Fitting a minibinder to a Virgibacillus sigma factor

The surface this binder covers is a stretch of helices and the long loop between two of them, with aliphatic and aromatic side chains lying among charged ones. It belongs to a sigma-70 family RNA polymerase sigma factor from Virgibacillus, possibly a single domain of that protein.

The target sequence is: MVKSSKEIIHKQNLKKLESHLKNYKIYKSAIRNLQKQLEFLVPELIVKYKNSCFNKNFRLSLEQETTLDNISKEKAIKLCEYLFYYRVIVNSIDEAIEELNEIDYNFVVCRYIENYSIIQTSLELGYSEKYIFNIRKQVLNKLLISLNGLLFLE

The 92-residue binder starts as: DEKEELIEFFLSLSVEDLQLLIIILELFKSMVSDDIKPIIDEMKDIVIEIIEAKEDGGDGEGSIEELAERLVKAFFKLQKKMKKEKEEEKKQ

The predicted pose of the binder on its target:
């Protein structure tokens, strides 16, 4: 059986999507660590980010930041880039799974967020393995549409 | 195409993500040439307008899409300018 180039790309996209879903908790942990590192380097900037305060006081935070040497600035930029990367992935997953019906949502949480096996997911949710495989197929196709942007980020 | 994908990407960003993008742009501005700084400022202003439109709710839906398109155009202008400056540095 010869696979088309679209089938190969589709399979690769599903694998990448599954990888992001499985790493969700790791990404959340990375976000917390990156925020702490940024609080050390540029504390006023992080306080304003968390308080959504982009006004005249934001400029004062930038003045303190401009006293940093270039190496410290490059480090701060890199930390912010990583923070942005992980936050976009986590927020996109959060928004996408919240739109799922209860059955699909519980499957994603159990199978991917909590990393239960298919068998463990079947037992936890009380569905047959056949039904679990059908849910998986339908859910991943839905998420490929809603999370297509994550596939582009790399 | 790439333009439309970037527009959809910026439209999908939450207010919190857009605020982080402003921070990235401000940090980046301090490290670029004076010729690039106005483009960074343009991008920052557009992102602020998107945030304001999202927080006002409703009235700016068409405006948000137009703002995202303007942001993508500014992003491409930034990329082009930075690529040109990198090429000129190699010649020196």
């Amino acid at each position: 059986m010869v696979k088309s180039s679209k089938e190969i790309i589709h399979k690769q996209n599903l694998k990448k999507l599954e990888s992001h879903l499985k790493n969700y908790k790791i990404y959340k942990s990375a976000i917390r660590n990156l925020q702490k590192q940024l609080e050390f380097l540029v504390p006023e900037l992080i306080v304003k980010y968390k308080n959504s305060c982009f006004n005249k006081n934001f400029r004062l935070s930038l003045e303190q930041e401009t006293t940093l040497d270039n190496i410290s600035k490059e480090k701060a930029i890199k930390l912010c880039e990583y923070l942005f990367y992980y936050r976009v992935i986590v927020n996109s997953i959060d928004e996408a799974i919240e739109e799922l019906n209860e059955i699909d949502y519980n499957f994603v949480v159990c199978r991917y967020i909590e990393n239960y096996s298919i068998i463990q997911t079947s037992l936890e949710l009380g569905y047959s393995e056949k039904y679990i495989f059908n849910i998986r197929k339908q859910v991943l196709n839905k998420l490929l549409i809603s999370l297509n942007g994550l596939l582009f980020l790399e | 195409d790439e333009k439309e994908e970037l527009i959809e990407f910026f439209l999908s960003l939450s207010v919190e993500d857009l605020q982080l993008l402003i921070i990235i742009l401000e940090l980046f501005k301090s490290m670029v040439s004076d010729d690039i700084k106005p483009i960074i400022d343009e991008m920052k202003d557009i992102v602020i307008e998107i945030i304001e439109a999202k927080e006002d709710g409703g009235d700016g839906e068409g405006s948000i899409e137009e703002l995202a398109e303007r942001l993508v155009k500014a992003f491409f202008k930034l990329q082009k300018k930075m690529k040109k400056e990198k090429e000129e540095e190699k010649k020196q």

All structures and binding outcomes here are computer predictions, with nothing measured. Each round mutates the binder and compares the result with the template, the best design so far.

Round 1 pairs D17Q with E26M, and the calculation disfavors them. In the template's second helix, Asp17 forms a salt bridge with target Arg87 and a hydrogen bond with Asn91, while Glu26 rests on target Leu62. The variant has no reliable placement, and the cost could come from removing either acid.

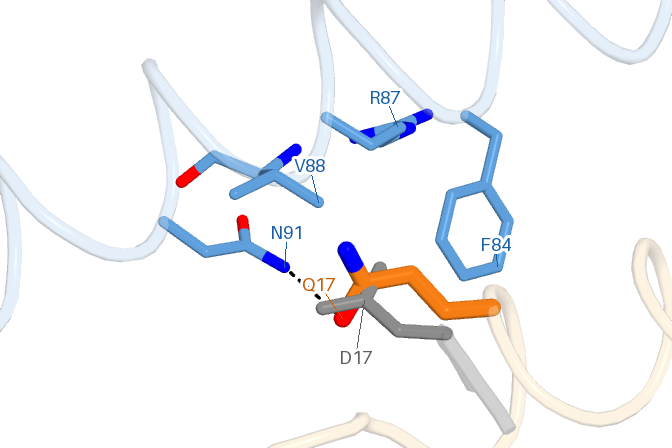
D17Q near target Phe84, Arg87, Val88 and Asn91, with the old side chain gray, the new one orange and target residues blue. Here and below, any dashes link polar atoms that lie close in one sampled model; some don't hold up in repeat predictions, and the text doesn't count them.

Round 2 tries E5R, which is expected to make little difference. Arginine lies against target Phe152 as glutamate did, so this first-helix site seems to tolerate either charge. Binder Asp17 also loses its salt bridge, apparently at little cost. The template stays.

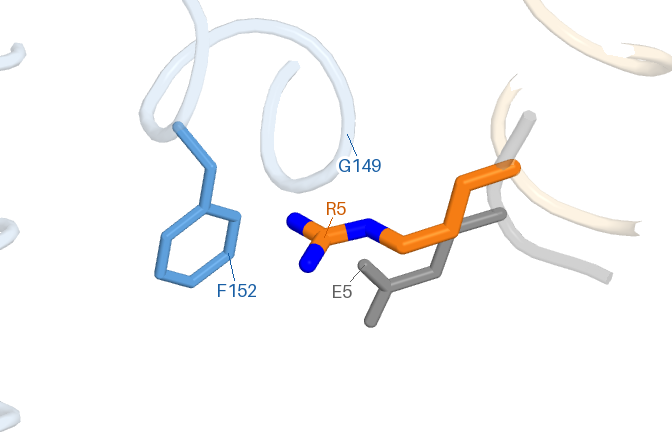
E5R beside target Gly149 and Phe152.

In round 3, F9N and Q19E together are expected to hurt. Binder Phe9 packs against target Phe84, Val88 and Leu153, and Gln19 touches target Phe54 and hydrogen-bonds to Ser52. The variant cannot be positioned with confidence. Asparagine plausibly suits the greasy patch poorly, though the new charge may also matter.

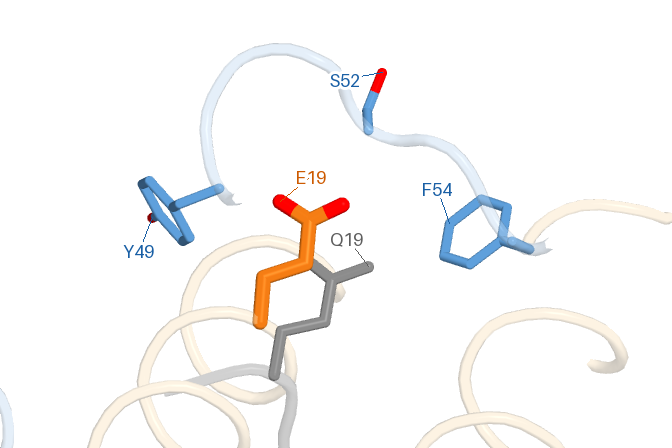
Q19E with target Tyr49, Ser52 and Phe54.

Round 4 makes I48Q in the third helix, and the calculation is indifferent. Isoleucine has no steady target contact, whereas glutamine reaches target Phe54. Meanwhile binder Phe9 loses touch with target Val88. The mutation is not kept.

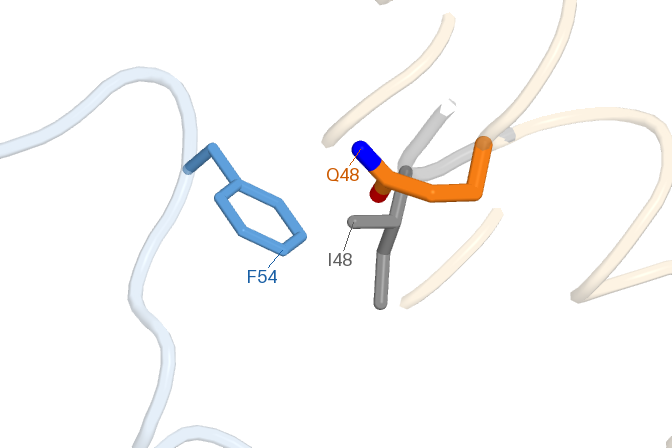
I48Q next to target Phe54.

Round 5 tests L27F, which is strongly disfavored by the calculation. Binder Leu27 nestles among target Leu45, Ala76 and Ile77, and with phenylalanine no dependable pose emerges. The ring is hydrophobic too, so the likely trouble is its size and shape.

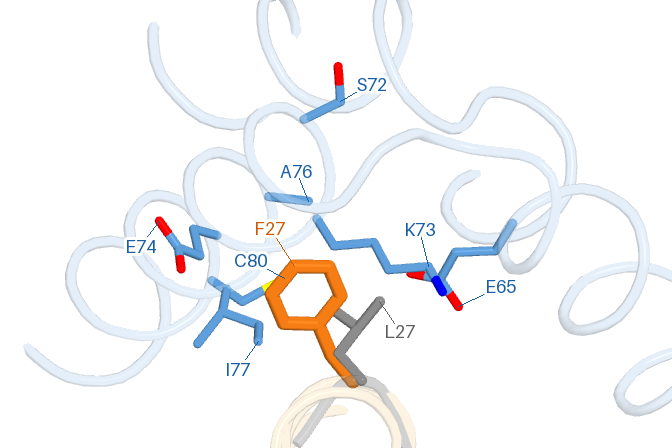
L27F, overlaid on the earlier design's pose, amid target Lys73, Ala76, Ile77 and Cys80.

Round 6 combines D17E and L27Y, and these are expected to hurt badly. Again the binding pose is uncertain. Glutamate preserves the charge that faced target Arg87 but lengthens its reach, while tyrosine puts another ring where leucine sat. The previous round suggests that the ring could be enough to explain this.

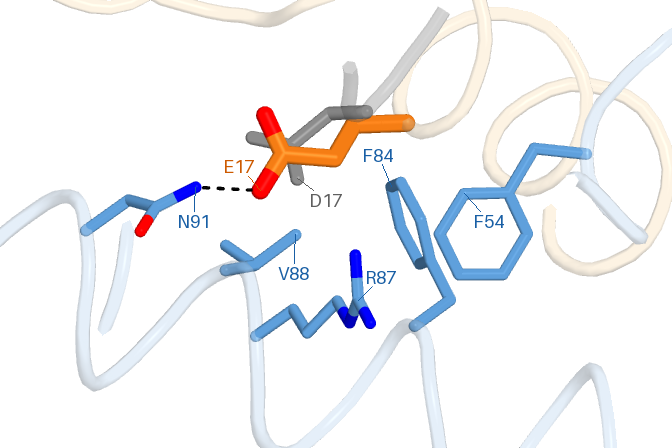
D17E near target Phe84, Arg87 and Asn91.

Round 7 brings Q19L and L20K, a pair the calculation heavily disfavors. Binder Leu20 packs against target Tyr49, Leu83 and Phe84, and the variant finds no convincing position. Burying a charge there is probably costly, although leucine at 19 also gives up the hydrogen bond to target Ser52.

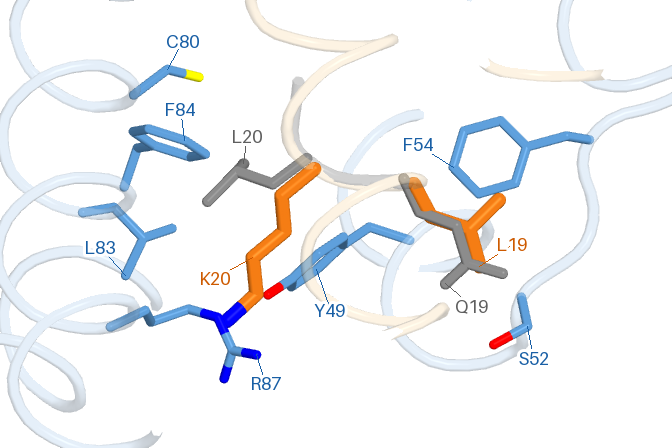
L20K and Q19L, overlaid on the earlier design's pose, with target Tyr49, Ser52, Leu83 and Phe84.

Round 8 makes Q19A, which is favored by the calculation. Glutamine's contacts with target Ser52 and Phe54 give way to alanine packing on Tyr49 and Phe58. Binder Ile48 now reaches target Phe58 and Arg59, while binder Glu16 loses its salt bridge to target Arg87. A small side chain may let the target's loop settle differently. This becomes the template.

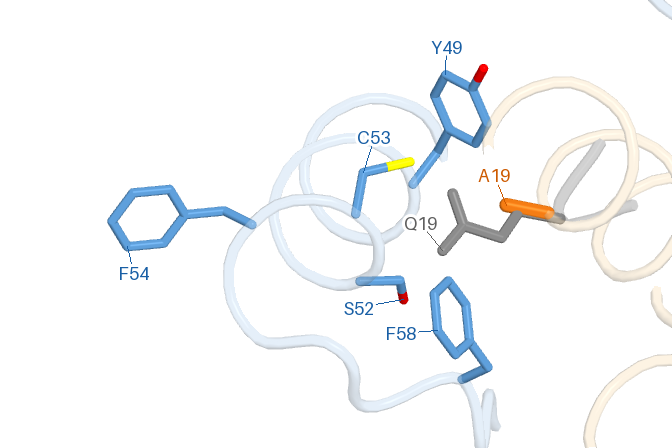
Q19A among target Tyr49, Ser52, Phe54 and Phe58.

In round 9, I48Q and E55Q together are expected to help. Position 48 goes from packing on target Phe58 and Arg59 to just brushing Phe58. Position 55 exchanges a salt bridge with target Lys56 for a hydrogen bond to the backbone of Cys53. I48Q alone was neutral on an earlier template, so the credit cannot be divided. Both are carried forward.

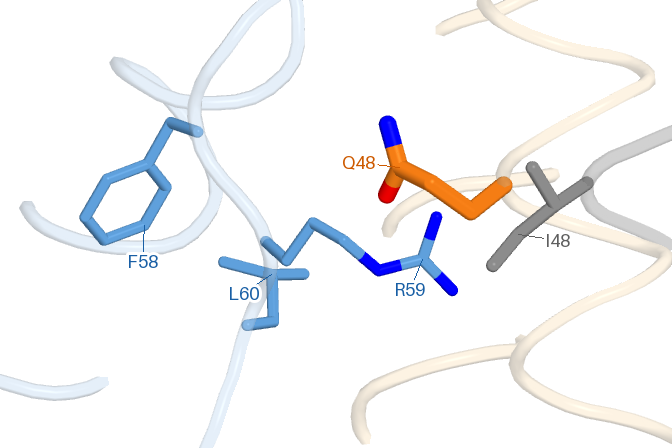
I48Q beside target Phe58, Arg59 and Leu60.

Round 10 tries I24L, and the calculation disfavors it. Isoleucine contacts target Cys80 and Phe84, whereas leucine keeps Cys80 and shifts toward Ile77 and Glu81. Binder Leu20 also loses contact with target Cys80. These side chains are isomers, so the position of the branch appears to matter.

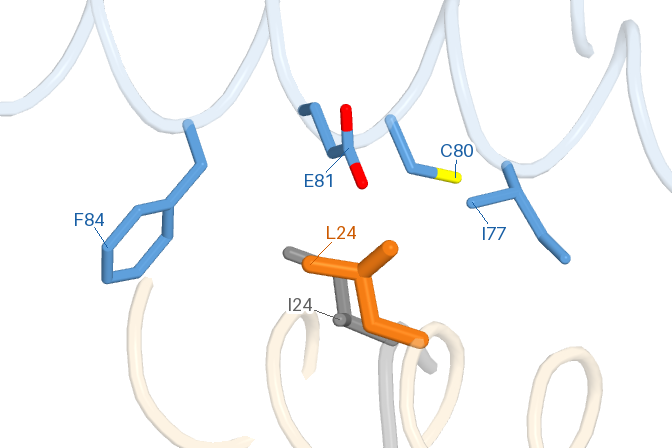
I24L with target Ile77, Cys80, Glu81 and Phe84.

Round 11 introduces E26Y and M31L, and the calculation favors the pair. Where glutamate touched only target Leu62, tyrosine also packs on Leu45 and hydrogen-bonds to the backbone of Gln64. Leucine at 31 keeps methionine's contact with target Glu74 and adds Asn70. Tyrosine's mix of ring and hydroxyl looks well suited to the loop, but neither mutation is tested alone. Both join the template.

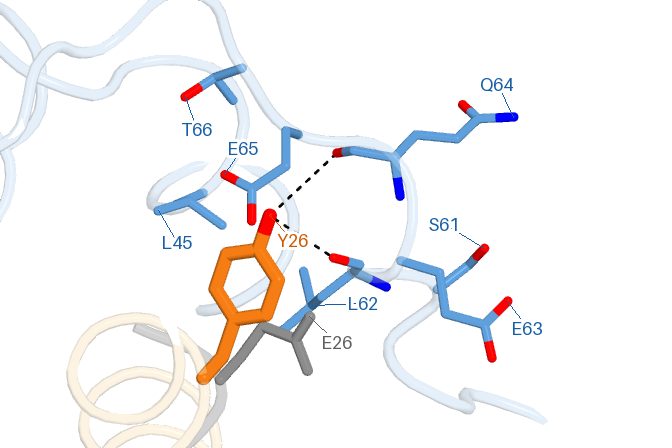
E26Y with target Leu45 and the loop from Ser61 to Thr66.

Round 12 makes L27N, which is expected to hurt severely. The packing of binder Leu27 against target Leu45, Ala76 and Ile77 is replaced by an unresolved pose. Asparagine is close to leucine in size but polar. Taken with the aromatic variants, this suggests a pocket selective for both shape and hydrophobicity.

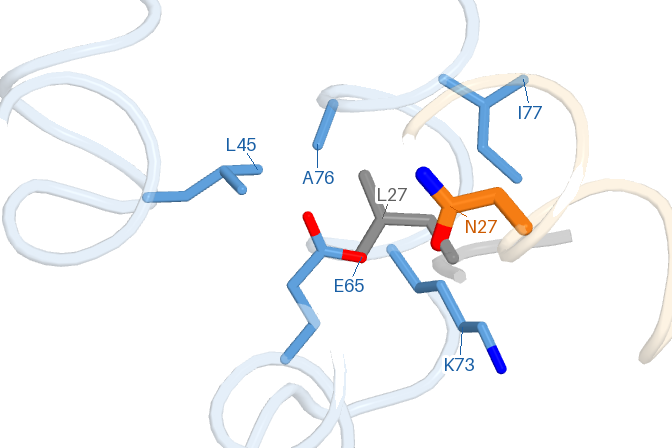
L27N among target Leu45, Lys73, Ala76 and Ile77.

Round 13 tests E16L, and it is sharply disfavored by the calculation. In the template, binder Glu16 lies against target Tyr49 and Cys53, and the leucine variant has no trustworthy placement. Those packing contacts alone do not explain so large a drop. Perhaps the acid matters near the target's basic residues.

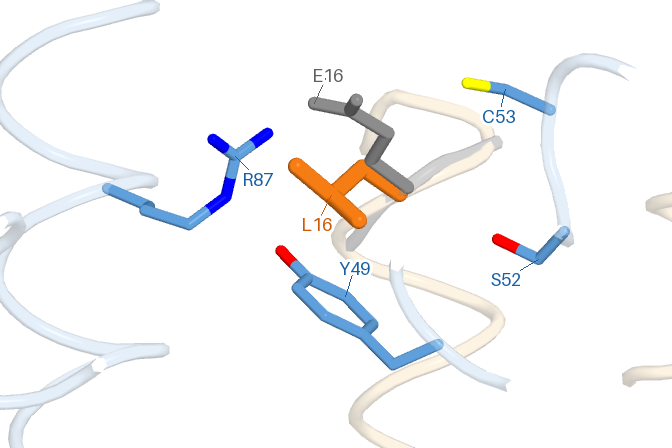
E16L, overlaid on the earlier design's pose, near target Tyr49, Cys53 and Arg87.

In round 14, Y26R with E52K is expected to hurt greatly. Arginine at 26 hydrogen-bonds to the target backbone at Leu62 and Gln64 but lacks tyrosine's packing on Leu45. Binder Glu52 had a salt bridge with target Arg59, and lysine makes no steady contact. Lost packing and charge repulsion could both contribute.

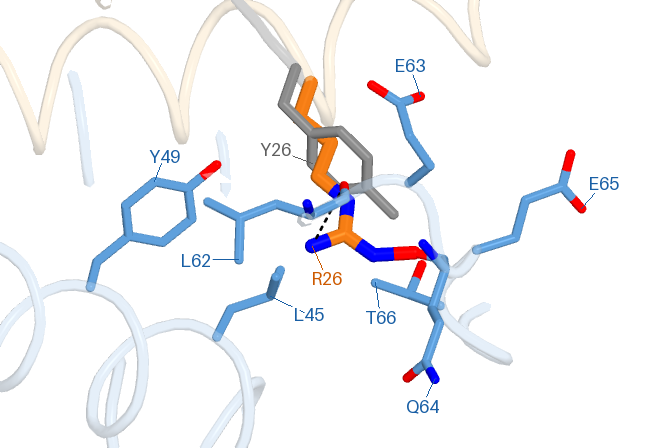
Y26R near target Leu45, Leu62 and Gln64.

Round 15 makes E52D, which is expected to help. The shorter acid keeps the salt bridge with target Arg59. Binder Lys29 and Lys44 now pack on target Leu62, and Lys44 hydrogen-bonds to the backbone of target Leu60. Aspartate may hold the loop in a more accommodating position, and it enters the template.

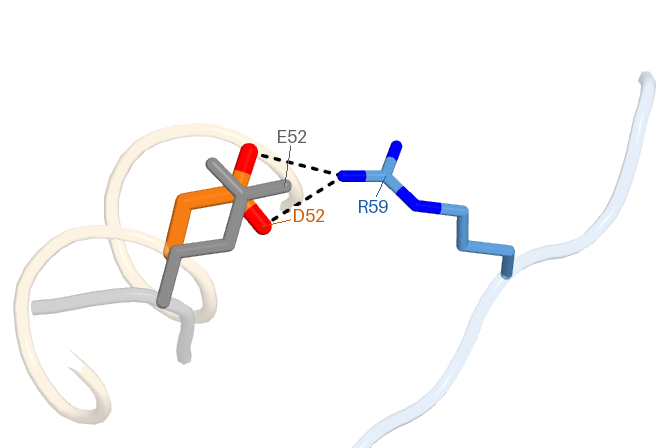
E52D beside target Arg59.

Round 16 pairs Y26A with F28Y, and the calculation disfavors the combination. By now binder Tyr26 packs on target Leu45, Leu60, Leu62, Gln64 and Thr66, with hydrogen bonds to the backbone of Gln64 and Thr66. Alanine only grazes Leu62. Position 28 touches target Ile77 with either ring, so the space left at 26 is the likelier cause.

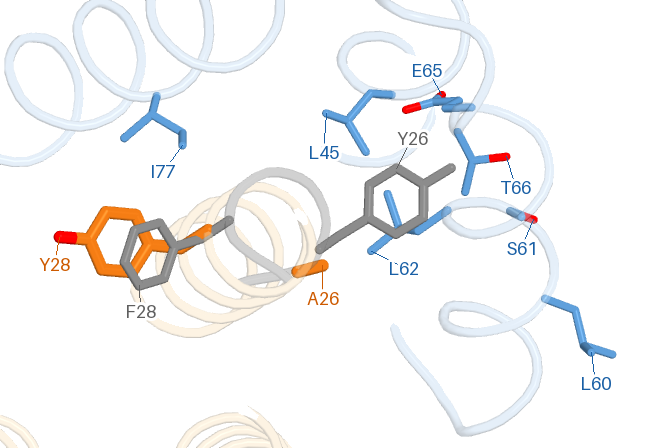
Y26A and F28Y with target Leu45, Leu62, Thr66 and Ile77.

Round 17 tries Y26F and L31P, which are expected to hurt. Phenylalanine still packs on target Leu45, Leu62 and Thr66, but the backbone hydrogen bonds disappear. Proline loses leucine's contacts with target Asn70 and Lys73 and may distort the binder's helix, so the missing hydroxyl cannot take all the blame.

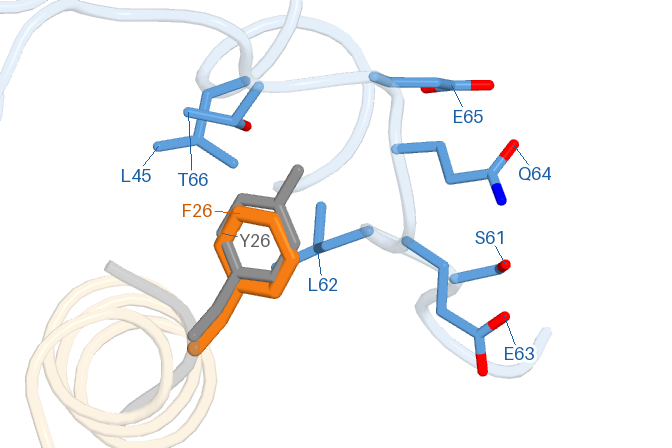
Y26F near target Leu45, Leu62, Gln64 and Thr66.

The best design overall comes from round 15 and carries Q19A, E26Y, M31L, I48Q, E52D and E55Q. Its interface is confidently modelled, and it is predicted to bind far better than the starting design.

Its sequence is: DEKEELIEFFLSLSVEDLALLIIILYLFKSLVSDDIKPIIDEMKDIVQEIIDAKQDGGDGEGSIEELAERLVKAFFKLQKKMKKEKEEEKKQ

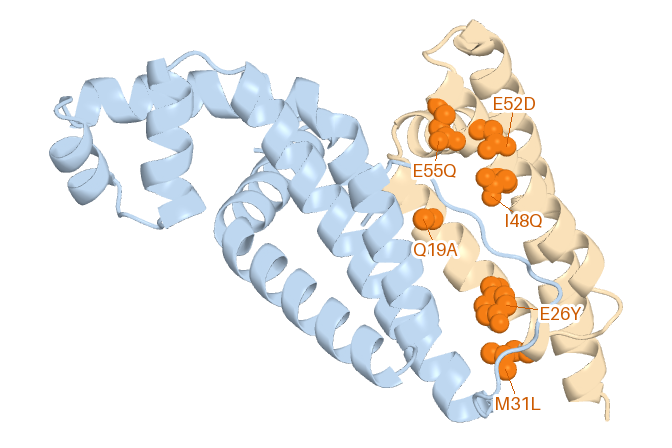
The whole final complex, with the target pale blue, the binder pale orange and side chains that differ from the start as orange spheres.

What does this target want? The predictions favor a closely fitted hydrophobic face, with binder Leu27 against target Leu45, Ala76 and Ile77, and isoleucine at 24 over target Cys80. Binder Phe9 and Leu20 add packing around target Phe84, though each was changed only in a pair. Alanine is preferred to glutamine at binder position 19, beside target Tyr49 and Phe58.

Along the target's loop, the predictions favor aspartate at binder position 52, facing target Arg59, and glutamate at 16, which pairs with target Lys56 in the final model. With evidence only from paired mutations, they also support tyrosine at 26 for packing and backbone hydrogen bonds, leucine at 31, and glutamines at 48 and 55.

They argue against aromatic rings or asparagine at binder position 27 and leucine at 16 or 24. More tentatively, they discourage a buried charge at 20, a positive charge at 52 and proline at 31.